# Exploring a minibinder for a WYL domain protein

The target is a WYL domain-containing protein from Planctomycetota, possibly just one domain of it. Its binding site combines strands, loops and short helical stretches, mixing hydrophobic and charged side chains.

Target sequence: MADSIRRILTQAARRSDDLVVQFDYCDAKGQTTRRVVSPIRFVSQDRFLGLCLCREEPRQFYLDRCSNAELLNAADVLMPMPMLATAG

Starting minibinder, 94 residues: MAEVFKNIMKATRLVLLLMLSRDKKERKKLRKEALEVIKILKESVGDDPELVKLFEEVEKGISDEEAVYSGKFFNLAQKSFIMALRYVRRKAAQ

The binder faces the site with its first and fourth helices. Each candidate makes one substitution in the binder and is compared with the best design so far. All structures and binding outcomes here are computer predictions, not measurements.

## Arginine 89 to glutamate

Binder Arg89, on helix 4, hydrogen-bonds to the target's Ser38 and the backbone of Ala12 and Ala13, and rests against Leu51. With glutamate, the candidate is far less likely to bind, by the model. No reliable binding arrangement emerges, perhaps because a shorter, negative side chain cannot donate those bonds.

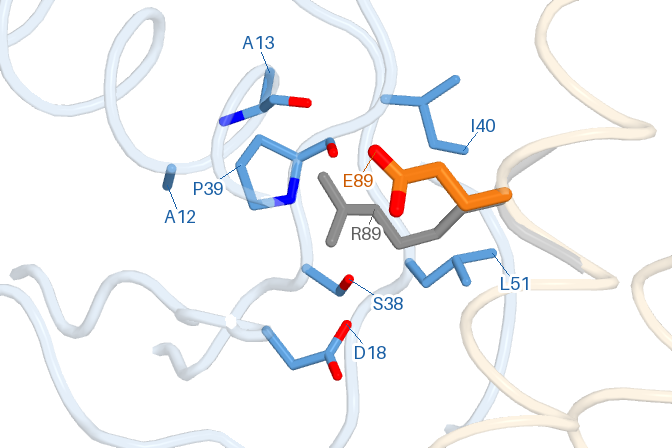
Arginine 89 (old side chain, gray) to glutamate (new, orange), overlaid on the earlier pose near target Ala12, Ala13 and Ser38 (blue). The close-ups each come from a single predicted structure, whose polar contacts are dashed; the description keeps to bonds found in a majority of the models.

## Phenylalanine 5 to methionine

On helix 1, Phe5 nestles among the target's Leu51, Cys52, Leu53, Glu56 and Glu57. Methionine comes out far behind in the prediction. The model cannot place the binder confidently, suggesting that a flexible hydrophobic chain is no replacement for the flat ring.

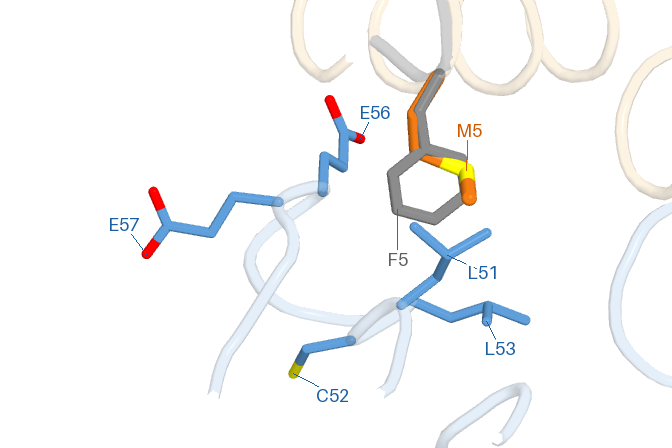
Phenylalanine 5 to methionine, overlaid on the earlier pose beside target Leu51, Leu53 and Glu56.

## Leucine 17 to alanine

Leu17, on helix 1, makes no consistent contact with the target. The alanine version is predicted to bind better and becomes the best design so far.

Alanine makes no steady contact either, but binder Arg86 switches its salt bridge from target Asp18 to Asp17, and binder Arg89 gains hydrogen bonds to target Ser16. The benefit may be indirect, through how the helices settle.

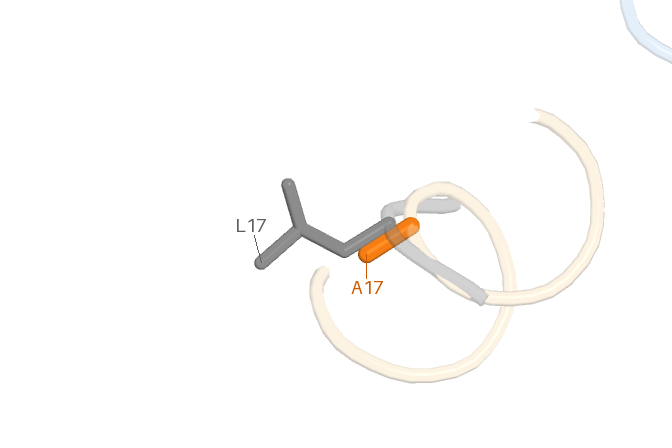
Leucine 17 to alanine, with no target residue close enough to draw.

## Leucine 85 to isoleucine

Leu85, on helix 4, leans on target Leu51. Isoleucine is predicted to bind worse. It only grazes the target's Ser38, Leu51 and Leu78, possibly because branching nearer the backbone puts its bulk in the wrong place.

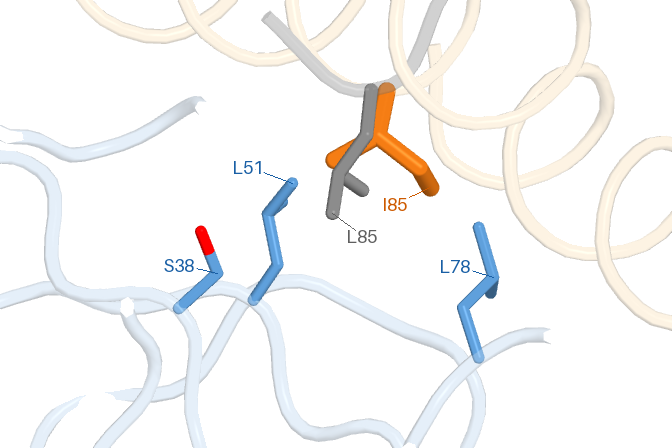
Leucine 85 to isoleucine near target Ser38, Leu51 and Leu78.

## Methionine 9 to isoleucine

Met9, on helix 1, touches the target's Glu56 and Leu78. Isoleucine leaves the prediction about level, so methionine stays. The new residue keeps only Glu56, while binder Thr12 picks up target Met79, which may offset the losses.

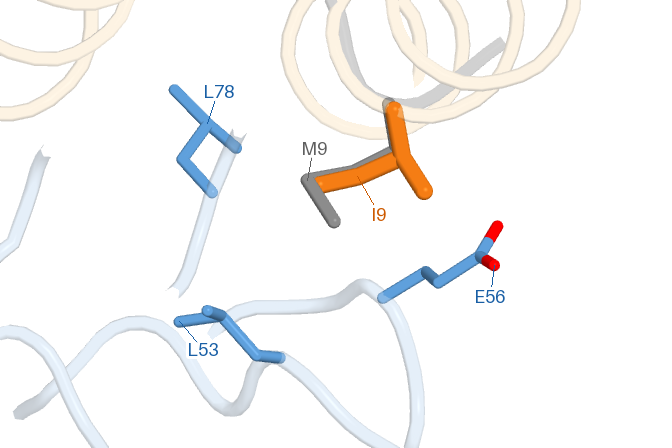
Methionine 9 to isoleucine near target Leu53, Glu56 and Leu78.

## Glutamine 78 to methionine

Gln78, on helix 4, lies against the target's Ala75 and Met79 and hydrogen-bonds to their backbone. With methionine, the model finds binding far less likely. There is no dependable pose to explain why, though a long, flexible side chain may fit poorly here.

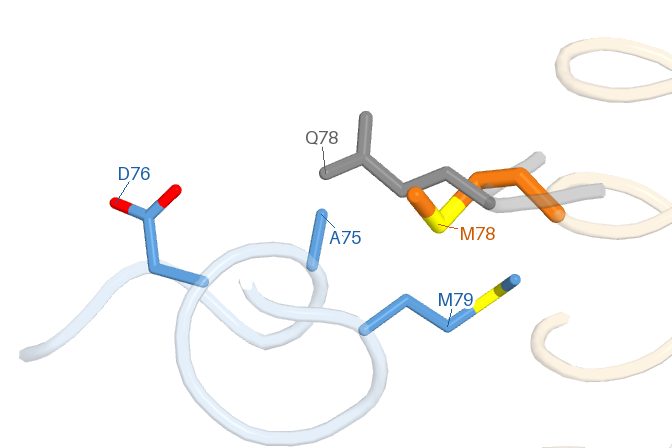
Glutamine 78 to methionine near target Ala75, Asp76 and Met79.

## Isoleucine 82 to arginine

Ile82, on helix 4, meets the target's Ala74, Ala75 and Leu78. Arginine falls far behind in the prediction. The binder docks differently, with Arg82 forming a salt bridge to target Glu57 and a hydrogen bond to the Glu56 backbone. The original nonpolar patch probably cannot accommodate a long, charged residue.

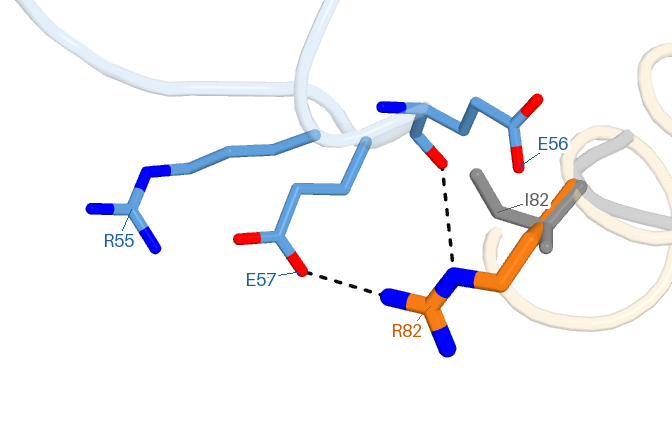
Isoleucine 82 to arginine near target Arg55, Glu56 and Glu57, with the old binder overlaid on the new pose.

## Leucine 16 to glutamate

Leu16, on helix 1, covers the target's Met79, Pro80 and Pro82. The glutamate candidate is predicted to bind worse. It just brushes Pro80, and binder Met19 loses target Pro82. This greasy stretch likely offers nothing to compensate a charge.

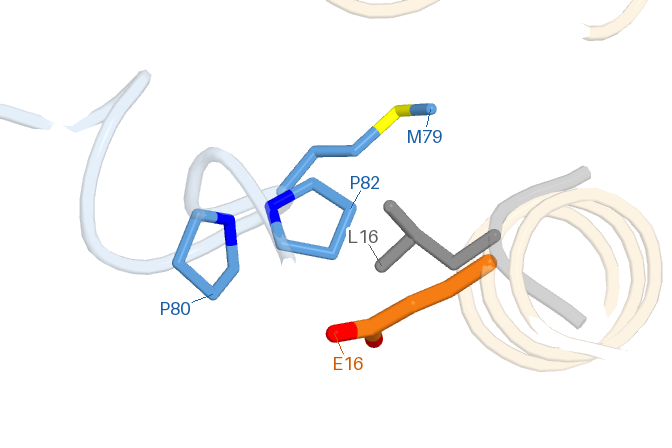
Leucine 16 to glutamate beside target Met79, Pro80 and Pro82.

## Phenylalanine 5 to glutamate

Phe5 still sits against target Leu51 to Leu53, Glu56 and Glu57. Glutamate makes binding far less likely, by the model, and leaves no convincing pose. Like methionine it lacks the ring, and its charge may also repel the target's glutamates.

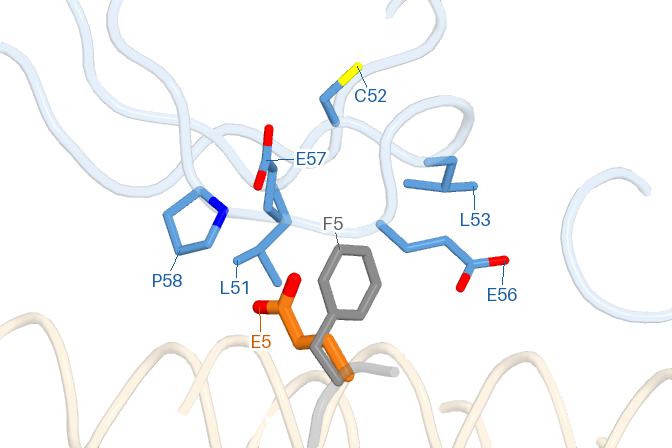
Phenylalanine 5 to glutamate, overlaid on the earlier pose near target Leu51, Glu56 and Glu57.

## Arginine 89 to methionine

Arg89 now hydrogen-bonds to the target's Ser16 and Ser38 and lies along Ile40 and Leu51. Methionine comes out behind in the prediction.

It still touches Ser38, Ile40 and Leu51, and its backbone bonds to target Arg15, but the serine hydrogen bonds disappear. Methionine seems to mimic arginine's nonpolar stem, while neither it nor glutamate replaces the bond-donating tip.

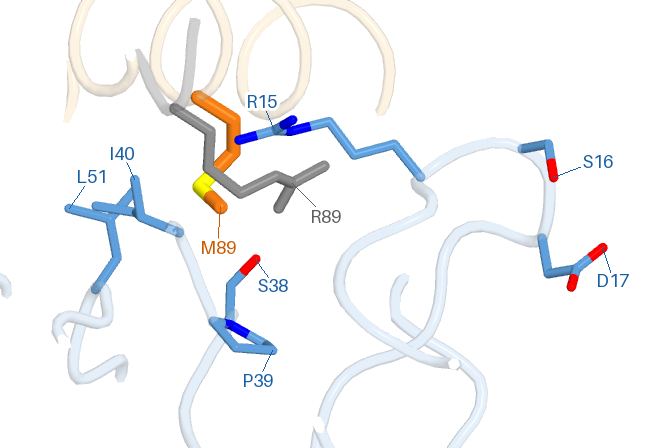
Arginine 89 to methionine among target Arg15, Ser16, Ser38, Ile40 and Leu51.

## Glutamine 78 to leucine

Gln78 both touches and hydrogen-bonds to the target's Ala75 and Met79. With leucine, the candidate is more likely to bind, by the model, and becomes the best design so far.

Leucine keeps both neighbors without the hydrogen bonds. Elsewhere, binder Leu85 gains target Leu78, and the backbone of binder Ala93 bonds to target Arg41. Given methionine's result, leucine's compact, branched shape probably matters more than hydrophobicity alone.

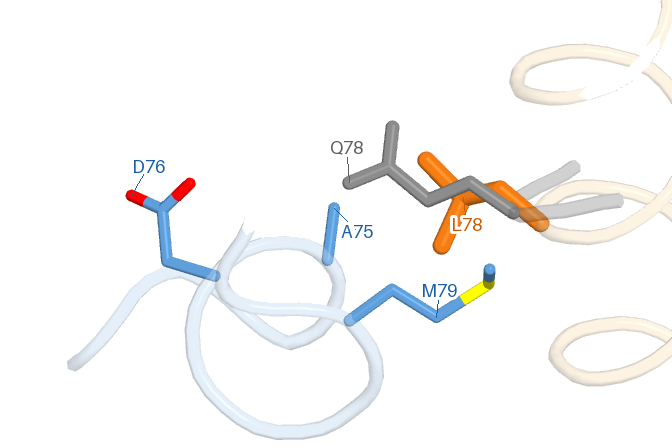
Glutamine 78 to leucine near target Ala75, Asp76 and Met79.

## Arginine 13 to glutamine

Arg13, on helix 1, forms a salt bridge with target Glu56. Glutamine is predicted to bind far worse. It hardly reaches Glu56 and the binder shifts, suggesting that the charge pair helps hold helix 1 in place.

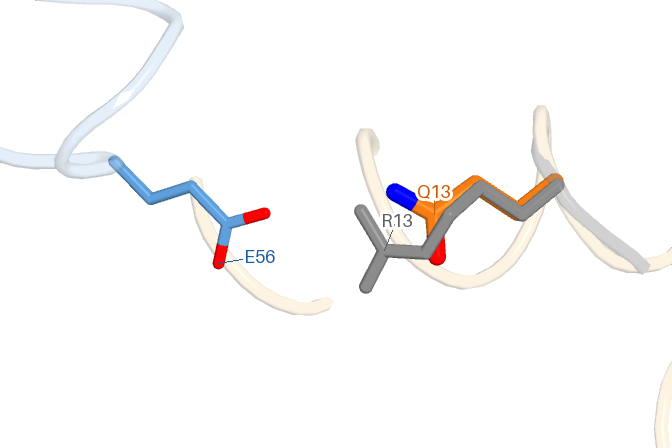
Arginine 13 to glutamine near target Glu56.

## Isoleucine 82 to alanine

In the current design, Ile82 rests against target Asp17. Alanine comes out far behind in the prediction. The binder adopts another pose, with Ala82 skimming the target's Leu51, Glu56, Glu57 and Pro58. A methyl group is probably too small to support the original arrangement.

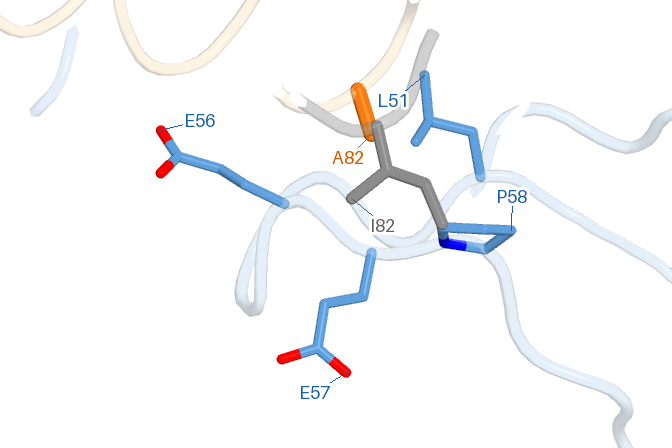
Isoleucine 82 to alanine near target Leu51, Glu56, Glu57 and Pro58, with the old binder overlaid on the new pose.

## Alanine 92 to leucine

Ala92, near the end of helix 4, makes only glancing contact with the target's Ile40, Leu49, Leu51 and Pro58. Leucine comes out ahead in the prediction and joins the best design so far.

It settles against Ile40 and Pro58, and binder Ile82 regains target Ala75. The larger side chain likely fills hydrophobic space that alanine leaves open.

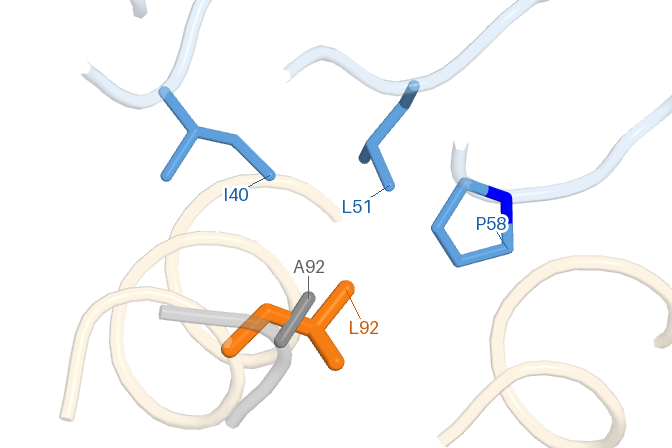
Alanine 92 to leucine beside target Ile40, Leu51 and Pro58.

## Phenylalanine 81 to methionine

Phe81, on helix 4, contacts target Met79. Predicted binding is essentially unchanged with methionine, and phenylalanine stays. The new side chain merely brushes target Leu78, so this ring seems less important than that of binder Phe5.

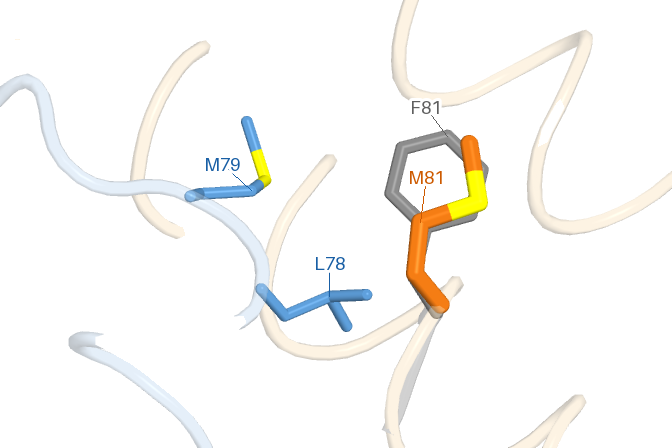
Phenylalanine 81 to methionine near target Leu78 and Met79.

## Leucine 20 to glutamine

Leu20, on helix 1, touches the target's Met81 and Pro82. Glutamine is about as likely to bind, by the model, and is not adopted. It keeps Pro82 alone, hinting that this position tolerates a polar group.

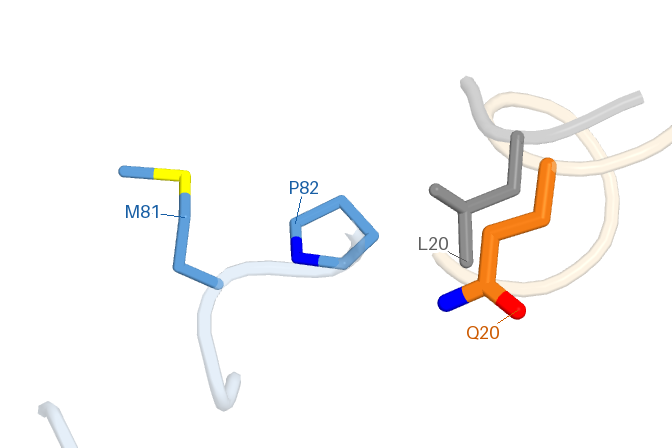
Leucine 20 to glutamine beside target Met81 and Pro82.

## Isoleucine 82 to tryptophan

Ile82 now contacts the target's Asp17 and Ala75. Tryptophan is predicted to bind far worse.

The ring hydrogen-bonds to the backbone of target Asp17 and reaches Val20, Ala74 and Leu78. However, binder Phe81 loses target Met79, and binder Arg89 loses a hydrogen bond to target Ser16. The bulk may disturb its neighbors. Together with arginine and alanine, this points to a narrow size preference.

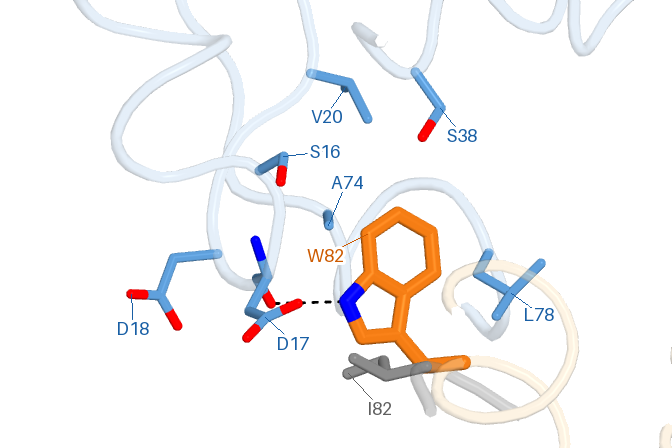
Isoleucine 82 to tryptophan among target Asp17, Val20, Ala74 and Leu78.

## Leucine 20 to isoleucine

Leu20 again starts against the target's Met81 and Pro82. Isoleucine makes no real difference to the prediction, so leucine remains. It scarcely meets Pro82, which, as with glutamine, suggests these contacts contribute little.

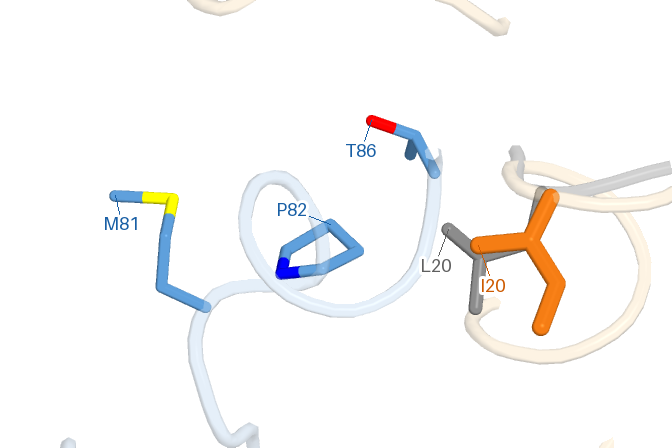
Leucine 20 to isoleucine near target Met81, Pro82 and Thr86.

## The final design

The best design overall combines leucine 17 to alanine, glutamine 78 to leucine and alanine 92 to leucine. It is predicted to bind far better than the start, with a confidently modelled interface.

Final sequence: MAEVFKNIMKATRLVLALMLSRDKKERKKLRKEALEVIKILKESVGDDPELVKLFEEVEKGISDEEAVYSGKFFNLALKSFIMALRYVRRKLAQ

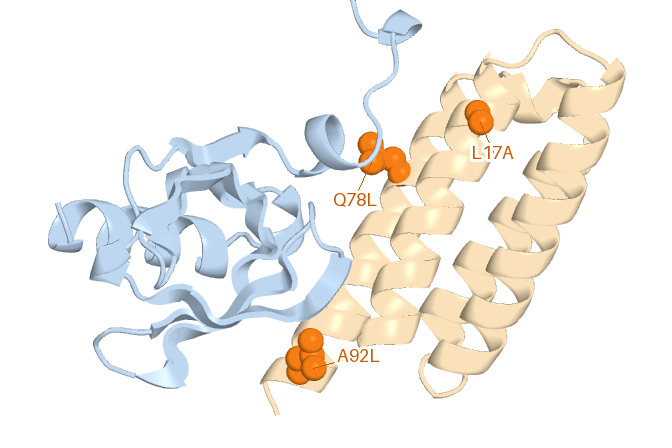
The final complex, with the target pale blue, the binder pale orange and side chains that differ from the start as orange spheres.

## What this target wants

On binder helix 1, the predictions favor an aromatic ring at position 5 against target Leu51 to Leu53, a positive charge at 13 for target Glu56, and a hydrophobic residue at 16 against target Met79. Alanine is preferred to leucine at 17, apparently indirectly.

On helix 4, they favor leucine at 78 against target Ala75 and Met79, medium-sized isoleucine at 82, leucine at 85, and leucine at 92 against target Ile40 and Pro58. Arginine at 89 supplies hydrogen bonds to target Ser16 and Ser38 and a salt bridge to Asp17. Binder positions 9, 20 and 81 tolerate the substitutions tried.

The predictions argue against glutamate at binder positions 5, 16 or 89, methionine at 5, 78 or 89, removing the charge at 13, and much larger or smaller side chains at 82.